Edits to a nanobody modelled against a Rudanella RelE/StbE toxin

The target is a type II toxin-antitoxin system mRNA interferase toxin of the RelE/StbE family, from Rudanella.

Target sequence: MQYTIAWTENARDEIRAILDYMLDHWEDGVTNRLADEIQKVADQLSAFPYLGIQHERYSSLRLIRVKPYYRLLYTVVEEKKEVLILNVLDTRQQ

Starting nanobody, numbered sequentially along the chain: QVQLQESGGGLVQAGGSLRLSCAASGSISSYPSVGWYRQAPGKQREFVAISILFYIKYAGSVKGRFTISRDNAKNTVYLQMNSLEPEDTAVYYCNVYKDGVDYWGQGTQVTVSA

Predicted complex (target, then binder):
Amino acid sequence: MQYTIAWTENARDEIRAILDYMLDHWEDGVTNRLADEIQKVADQLSAFPYLGIQHERYSSLRLIRVKPYYRLLYTVVEEKKEVLILNVLDTRQQ
Amino acid sequence: QVQLQESGGGLVQAGGSLRLSCAASGSISSYPSVGWYRQAPGKQREFVAISILFYIKYAGSVKGRFTISRDNAKNTVYLQMNSLEPEDTAVYYCNVYKDGVDYWGQGTQVTVSA
Repeated sequence: MQYTIAWTENARDEIRAILDYMLDHWEDGVTNRLADEIQKVADQLSAFPYLGIQHERYSSLRLIRVKPYYRLLYTVVEEKKEVLILNVLDTRQQ
Repeated sequence: QVQLQESGGGLVQAGGSLRLSCAASGSISSYPSVGWYRQAPGKQREFVAISILFYIKYAGSVKGRFTISRDNAKNTVYLQMNSLEPEDTAVYYCNVYKDGVDYWGQGTQVTVSA
């Protein structure tokens, strides 16, 4: 059973900001590798929606790492068979 | 290994439009990055447009005139080129990226006459 991956507009804006910054400061290859890692984690969640670790304070939320230093904050909407990505977090920033 | 084949190039008068297509031999729905580059005679290959996840960027010289898109059902990447100028004359290459590997097409010639 595969779940649909959906991204909130906030999460999409965060991705855009990250990629825009990286393309301005790094080679296209570094940016492409991050995008590849994000896609791989999204594909994993489509197959294994509960793979991420439960959030310490909000039990309906989960976190999963994206190399090298990001996390996706997401929730599973079971009635839709959907993984909803809420935020892309930079672990270097509190 | 995916193979890419560009089409849709040709000769067009300044101010005209062309739509380039890049057919992939396999599914491109899992490719996070697709793009278009071009190379004019005697020049280095230069960036034209890229689509990475939800982010799209254009070279300044084509912004507002060119649009990148893709149709995952047809495994095809497109470049719509409007308001073409003679300076757009080049061989156009499509590119996709996955798993540390860049894949390139053979190119299609676009010639814009004054």

All structures are computed, and every gain or loss in binding is a prediction rather than a measurement.

(1) The first mutant carries p.Tyr31Phe in CDR1 and p.Tyr55Thr in CDR2. Binder Tyr31 has no steady target contact, while Tyr55 lies against target Arg16, Leu19, Asp20 and Leu23 and hydrogen-bonds to Asp20. The mutant is predicted to associate more readily than the starting design and becomes the incumbent. Phe31 makes no steady contact either, and Thr55 touches only target Leu19 and Asp20. Binder Ile52 trades target Leu23 for Thr31 and Ala35, so the loop may settle better, although neither edit can be credited alone.

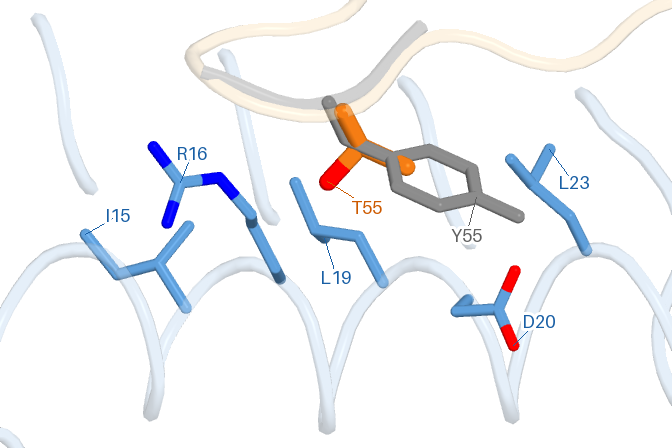
The p.Tyr55Thr site with target Arg16, Leu19, Asp20 and Leu23; in close-ups the old side chain is gray, the new one orange and target residues blue. Throughout, dashed lines are the polar contacts of just the one model drawn; only those that persist from model to model count as bonds in the text.

(2) This mutant combines p.Pro32Ser in CDR1 with p.Ile52Leu in CDR2. Binder Pro32 rests on target Ala35 and Asp36, and Ile52 on target Leu19, Thr31 and Ala35. Computed against the incumbent, the pair is negative for binding and is dropped. Leu52 keeps the same partners, while Ser32 hydrogen-bonds to target Asp36 but leaves Ala35. Binder Leu53 also loses target Leu19 and Ala35, suggesting that the new bond does not repay the lost nonpolar packing.

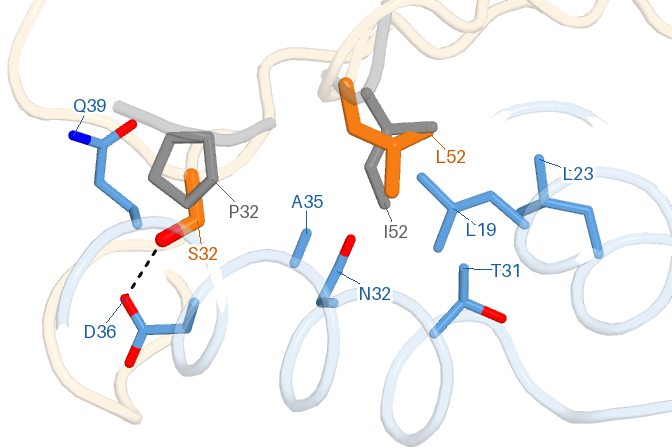
Edits p.Pro32Ser and p.Ile52Leu with target Leu19, Thr31, Ala35 and Asp36.

(3) The edits are p.Pro32Asn and p.Leu53Ile. Binder Pro32 covers target Ala35 and Asp36, and Leu53, in CDR2, meets the nonpolar target residues Ile15, Leu19, Ala35 and Ile38. The predicted effect on binding is negative, and the incumbent stays. Asn32 exchanges its packing for a hydrogen bond to target Gln39, which binder Ser29 and Phe31 also reach, and Ile53 loses target Ile15. Contacts gained at polar Gln39 appear to be worth less than those given up.

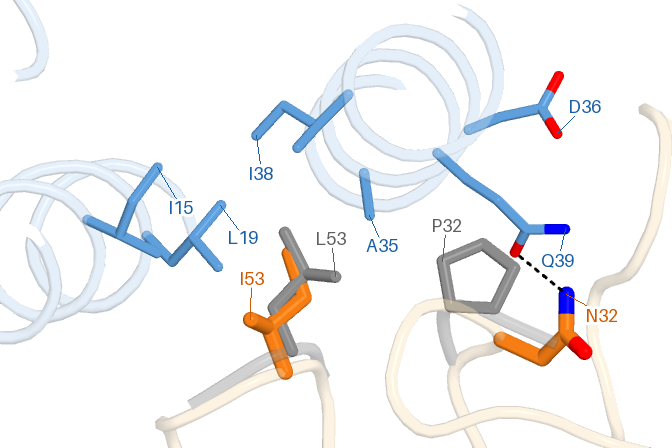
Edits p.Pro32Asn and p.Leu53Ile with target Ile15, Leu19, Ala35, Ile38 and Gln39.

(4) Here p.Pro32Phe accompanies p.Thr55Ile. Binder Pro32 contacts target Ala35 and Asp36, and Thr55 contacts target Leu19 and Asp20. The modelled grip is much looser than before, and both edits are discarded. Phe32 adds target Gln39, and Ile55 swaps target Asp20 for Arg16. Binder Ile52 moves from target Leu19 and Ala35 to Leu23, and binder Leu53 loses target Ile15. The added bulk may push CDR2 out of place.

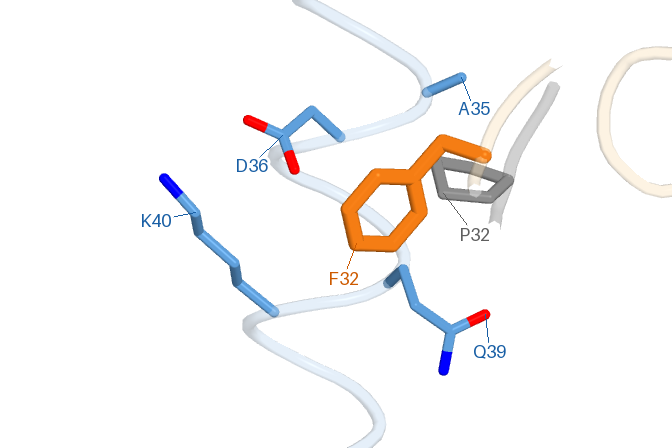
Edit p.Pro32Phe with target Ala35, Asp36, Gln39 and Lys40.

(5) The mutant pairs p.Pro32Val with p.Ile52Phe. Both original residues touch target Ala35, with Pro32 also on target Asp36 and Ile52 on target Leu19 and Thr31. It is predicted to bind far less tightly than the incumbent and is rejected. The model cannot place the binder reliably, so no new contacts can be assigned. An aromatic ring at position 52 may be too large for the space against the target helices.

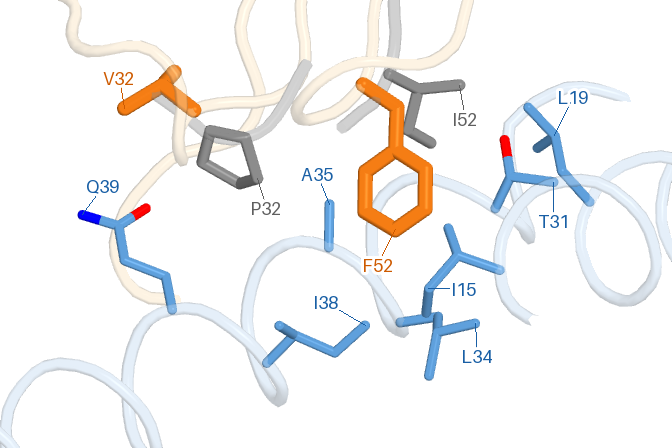
Edits p.Pro32Val and p.Ile52Phe with target Leu19, Thr31, Ala35 and Ile38.

(6) The single edit p.Pro32Val replaces the proline lying on target Ala35 and Asp36. Against the incumbent it likely wins on predicted binding, and it is carried forward. Val32 keeps both contacts. Binder Asp99, in CDR3, loses a backbone hydrogen bond to target Asp36 but also escapes that residue's like charge. Compact nonpolar packing with less repulsion may explain the gain, which also points to Phe52 as the problem in mutant 5.

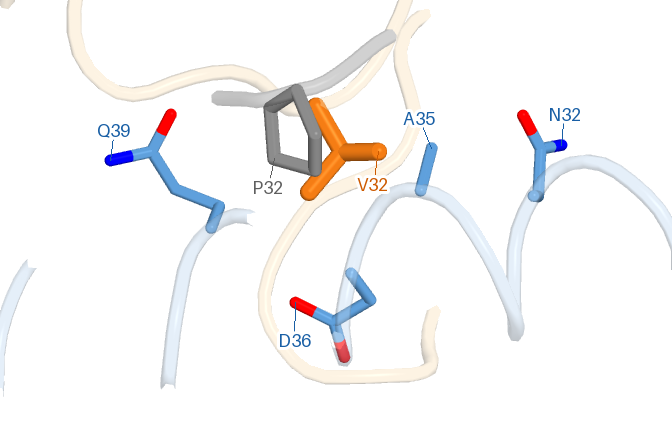
Edit p.Pro32Val with target Asn32, Ala35, Asp36 and Gln39.

(7) This mutant carries p.Ile50Arg in CDR2 and p.Tyr97Ile in CDR3. Binder Ile50 touches target Leu23, and Tyr97 lies on target Asn32 and Asp36. It is expected to associate far less readily than the incumbent and is not kept. Arg50 forms a salt bridge with target Asp28 but leaves Leu23, and Ile97 retains only target Asn32. The charge pair evidently fails to compensate, though the loss cannot be divided between the edits.

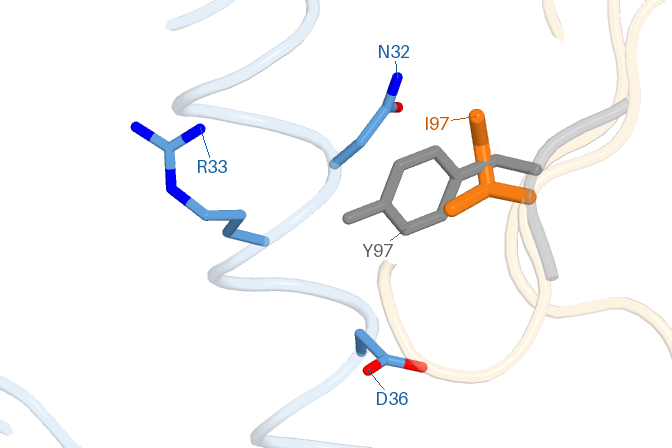
Edit p.Tyr97Ile with target Asn32, Arg33 and Asp36.

(8) The edit p.Tyr97Gln alone removes the ring that spans target Asn32 and Asp36. The computed outcome is strongly negative for binding, so Tyr97 remains. Gln97 touches only target Asn32. A flexible amide probably cannot reproduce the broad, flat face that tyrosine lays on this helix.

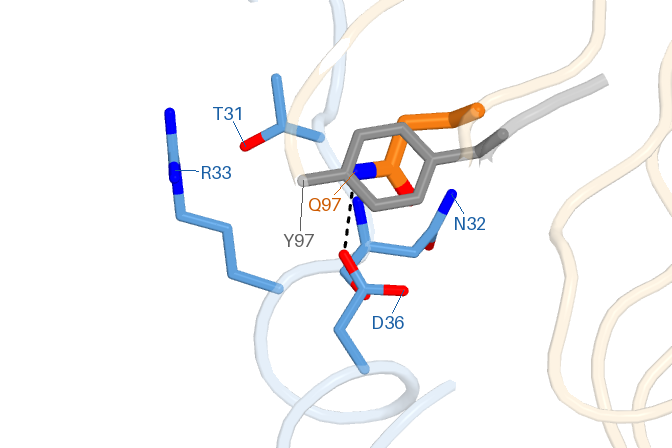
Edit p.Tyr97Gln with target Thr31, Asn32, Arg33 and Asp36.

(9) The edits are p.Leu53Met and p.Tyr97Trp. Binder Leu53 sits among target Ile15, Leu19, Ala35 and Ile38, and Tyr97 against target Asn32 and Asp36. The predicted effect on binding is strongly negative, and neither is adopted. Met53 adds target Trp7, while Trp97 touches target Gly29 and Asn32 and hydrogen-bonds to Asp36. Binder Phe31 gains target Ile38 and Gln39, but binder Val32 loses Ala35 and Asp36. The larger indole may displace CDR1.

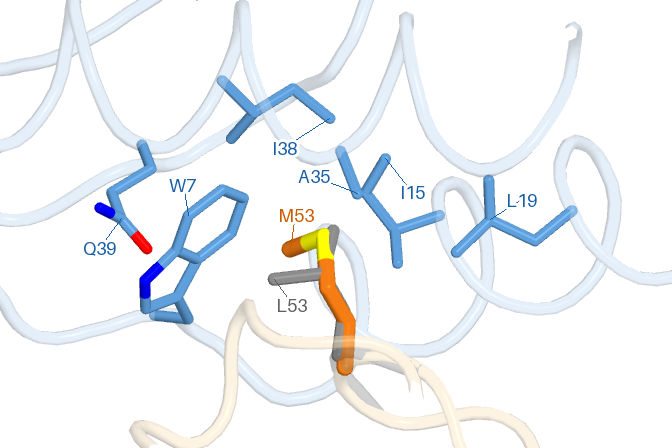
Edit p.Leu53Met with target Trp7, Ile15, Leu19, Ala35 and Ile38.

(10) Here p.Ile52Met joins p.Thr55Ile. In the incumbent, Ile52 contacts target Leu19, Thr31, Asn32 and Ala35, and Thr55 only target Leu19. The predicted grip is looser than before, and the pair is set aside. Met52 trades target Ala35 for Leu23, and Ile55 adds target Asp20. Binder Leu53 loses target Leu19 and Ala35, and framework Tyr37 loses its hydrogen bond to target Asp28. Disturbed packing at neighbouring positions plausibly accounts for the decline.

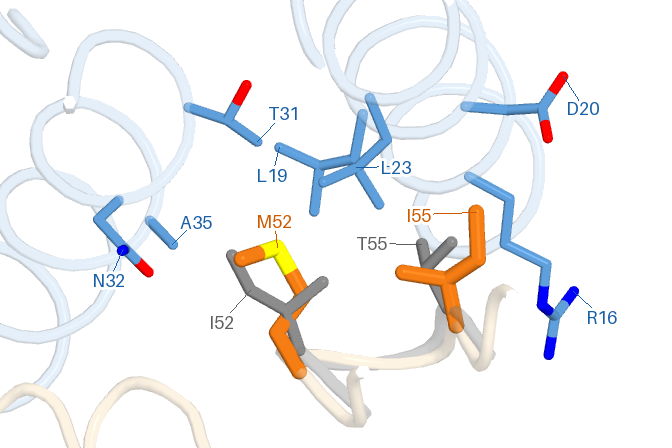
Edits p.Ile52Met and p.Thr55Ile with target Leu19, Asp20, Leu23, Thr31 and Ala35.

(11) The mutant combines p.Leu53Met with p.Thr55Leu. Binder Leu53 touches target Ile15, Leu19, Ala35 and Ile38, and Thr55 touches target Leu19. It is predicted to bind more tightly and becomes the incumbent. Met53 keeps those partners and extends to target Trp7 and Gln39, while Leu55 adds target Arg16 and Asp20. Binder Tyr97 loses target Asp36. The longer nonpolar side chains probably fill the surface more completely, but their separate contributions are unknown.

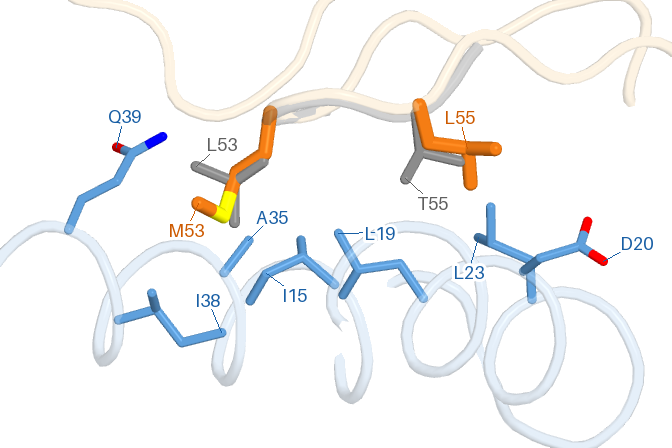
Edits p.Leu53Met and p.Thr55Leu with target Ile15, Leu19, Asp20, Ile38 and Gln39.

(12) The edits are p.Met53Glu and p.Leu55Phe. Binder Met53 fills the patch around target Trp7, Ile15, Leu19, Ala35 and Ile38, and Leu55 lies on target Arg16, Leu19 and Asp20. The mutant likely loses heavily on predicted binding and is dropped. Phe55 adds target Leu23, but Glu53 only grazes target Trp7, and binder Ile52 loses target Thr31 and Asn32. A carboxylate is costly to bury among nonpolar residues, making Glu53 the likelier cause.

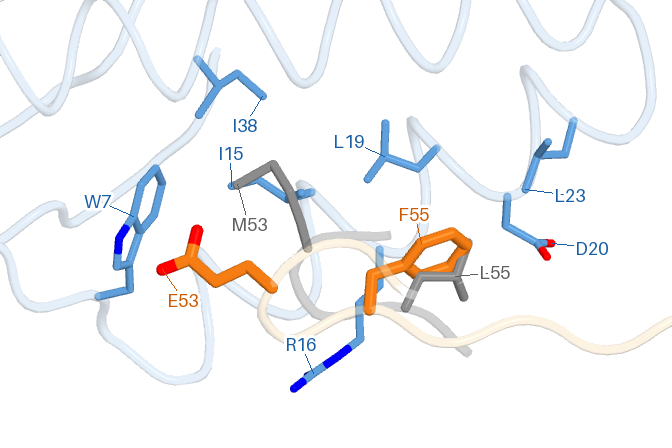
Edits p.Met53Glu and p.Leu55Phe with target Trp7, Ile15, Leu19, Leu23 and Ile38.

(13) This mutant carries p.Phe54Leu and p.Leu55Met, both in CDR2. Binder Phe54 lies against target Trp7, Arg12, Ile15 and Arg16, with a backbone hydrogen bond to Arg16, and Leu55 touches target Arg16, Leu19 and Asp20. Predicted association is much weaker, and the incumbent stands. Met55 adds target Leu23. Leu54 keeps the hydrogen bond but no longer packs against target Arg16, and binder Met53 loses target Ile15 and Gln39. The missing ring may loosen the loop.

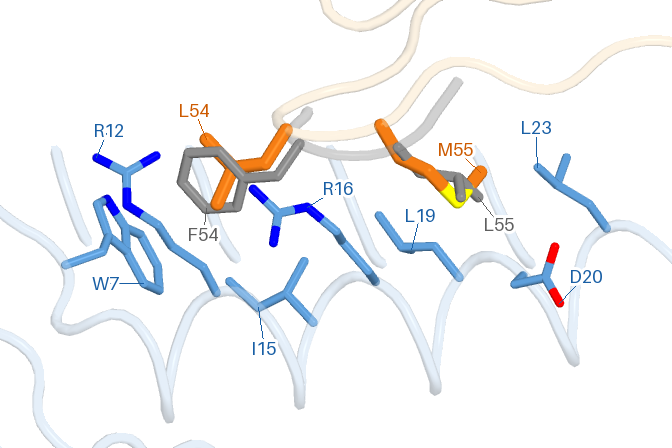
Edits p.Phe54Leu and p.Leu55Met with target Trp7, Arg12, Ile15, Arg16 and Leu23.

(14) Here p.Ile52Tyr accompanies p.Phe54Asp. Binder Ile52 contacts target Leu19, Thr31, Asn32 and Ala35, and Phe54 contacts target Trp7, Arg12, Ile15 and Arg16. The computed outcome is strongly negative for binding, and both edits are rejected. No dependable binding geometry emerges. Tyr52 may crowd its site, as suspected for Phe52, and Asp54 removes a large nonpolar surface that the nearby target arginines may not make up for.

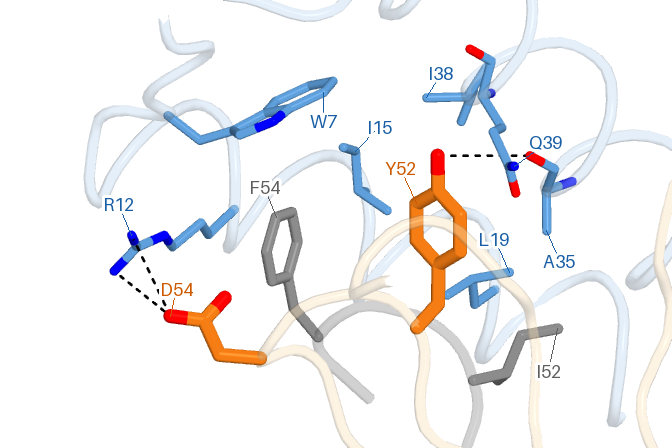
Edits p.Ile52Tyr and p.Phe54Asp with target Trp7, Arg12, Ile15, Leu19 and Ala35.

(15) The edit p.Phe54Leu now appears alone, replacing the ring against target Trp7, Arg12, Ile15 and Arg16. Its predicted effect on binding is strongly negative, so Phe54 is retained. As in mutant 13, Leu54 loses packing with target Arg16, and binder Met53 loses target Ile15 and Gln39. This edit is thus sufficient for a large loss, probably because the ring both fits the tryptophan and arginine side chains and positions its neighbour.

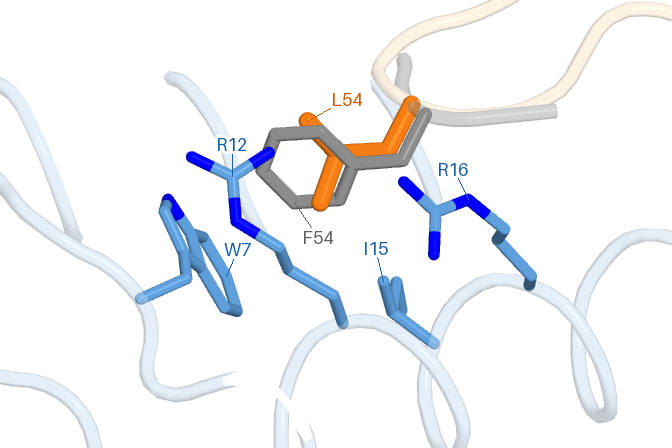
Edit p.Phe54Leu with target Trp7, Arg12, Ile15 and Arg16.

(16) The edits are p.Phe54Tyr and p.Leu55His. Binder Phe54 meets target Trp7, Arg12, Ile15 and Arg16, and Leu55 meets target Arg16, Leu19 and Asp20. The modelled grip is much looser than before, and the mutant is discarded. Both new residues keep those partners and add hydrogen bonds, Tyr54 to target Trp7 and His55 to target Asp20. However, binder Met53 loses target Trp7 and Gln39, and binder Lys57 stops packing against target Asp20. The bonds may not repay the cost of burying polar groups.

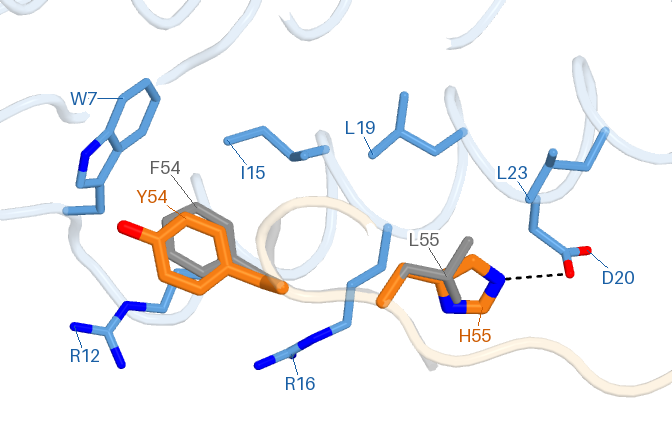
Edits p.Phe54Tyr and p.Leu55His with target Trp7, Arg12, Arg16, Leu19 and Asp20.

(17) This mutant pairs p.Leu55Ser with p.Tyr97Pro. Binder Leu55 covers target Arg16, Leu19 and Asp20, and Tyr97 rests on target Asn32. It is predicted to bind far less tightly and is not kept. Ser55 replaces packing with hydrogen bonds to target Asp20 and the Arg16 backbone, and Pro97 still touches target Asn32. Binder Asp99 again approaches target Asp36, binder Tyr37 loses its bond to target Asp28, and binder Ile52 loses target Asn32 and Ala35. Reduced packing and renewed repulsion may both contribute.

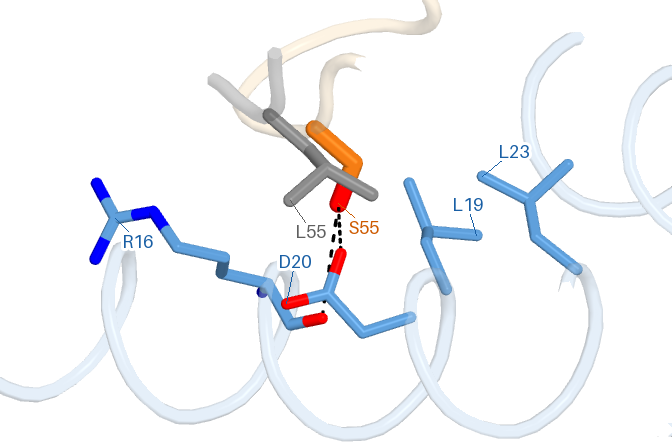
Edit p.Leu55Ser with target Arg16, Leu19, Asp20 and Leu23.

The best design overall is mutant 11, which differs from the start by p.Tyr31Phe, p.Pro32Val, p.Leu53Met and p.Tyr55Leu. Its predicted binding is far better than the starting design's, and its interface is modelled with confidence.

Final sequence: QVQLQESGGGLVQAGGSLRLSCAASGSISSFVSVGWYRQAPGKQREFVAISIMFLIKYAGSVKGRFTISRDNAKNTVYLQMNSLEPEDTAVYYCNVYKDGVDYWGQGTQVTVSA

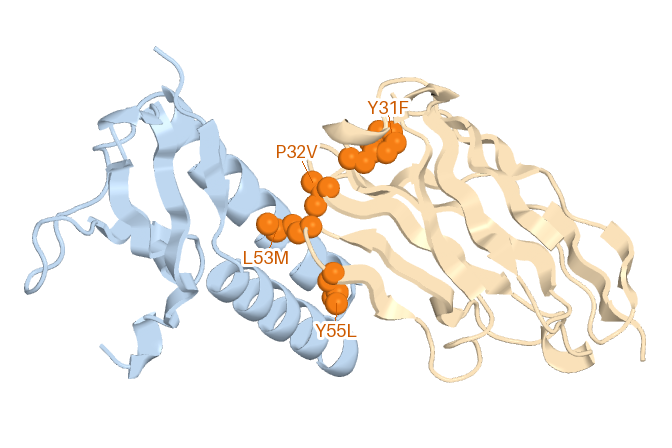
The whole final complex, with the target pale blue, the binder pale orange and the side chains that differ from the start as orange spheres.

Against this target, the predictions favor a nonpolar CDR2 fitted closely to the helices. On the binder, they favor isoleucine at 52 against target Leu19, Thr31 and Ala35, methionine at 53 reaching from target Trp7 to Ile38, phenylalanine at 54 against target Trp7, Arg12 and Arg16, and leucine at 55 over target Leu19. A compact valine suits position 32 beside target Ala35, and tyrosine suits 97 on target Asn32. Single edits support the choices at 32, 54 and 97, whereas the rest come from paired edits. The favored design also keeps Ile50 on target Leu23 and polar links from Ser33 to target Asn32, Tyr37 to target Asp28, and Lys57 to target Asp20 and Asp24.

The predictions argue against aromatic bulk at binder positions 32 and 52, acidic residues at 53 and 54, replacement of Phe54 or Tyr97, and probably a negative charge near target Asp36. They consistently disfavor mutants that gain a hydrogen bond or salt bridge at the expense of nonpolar packing.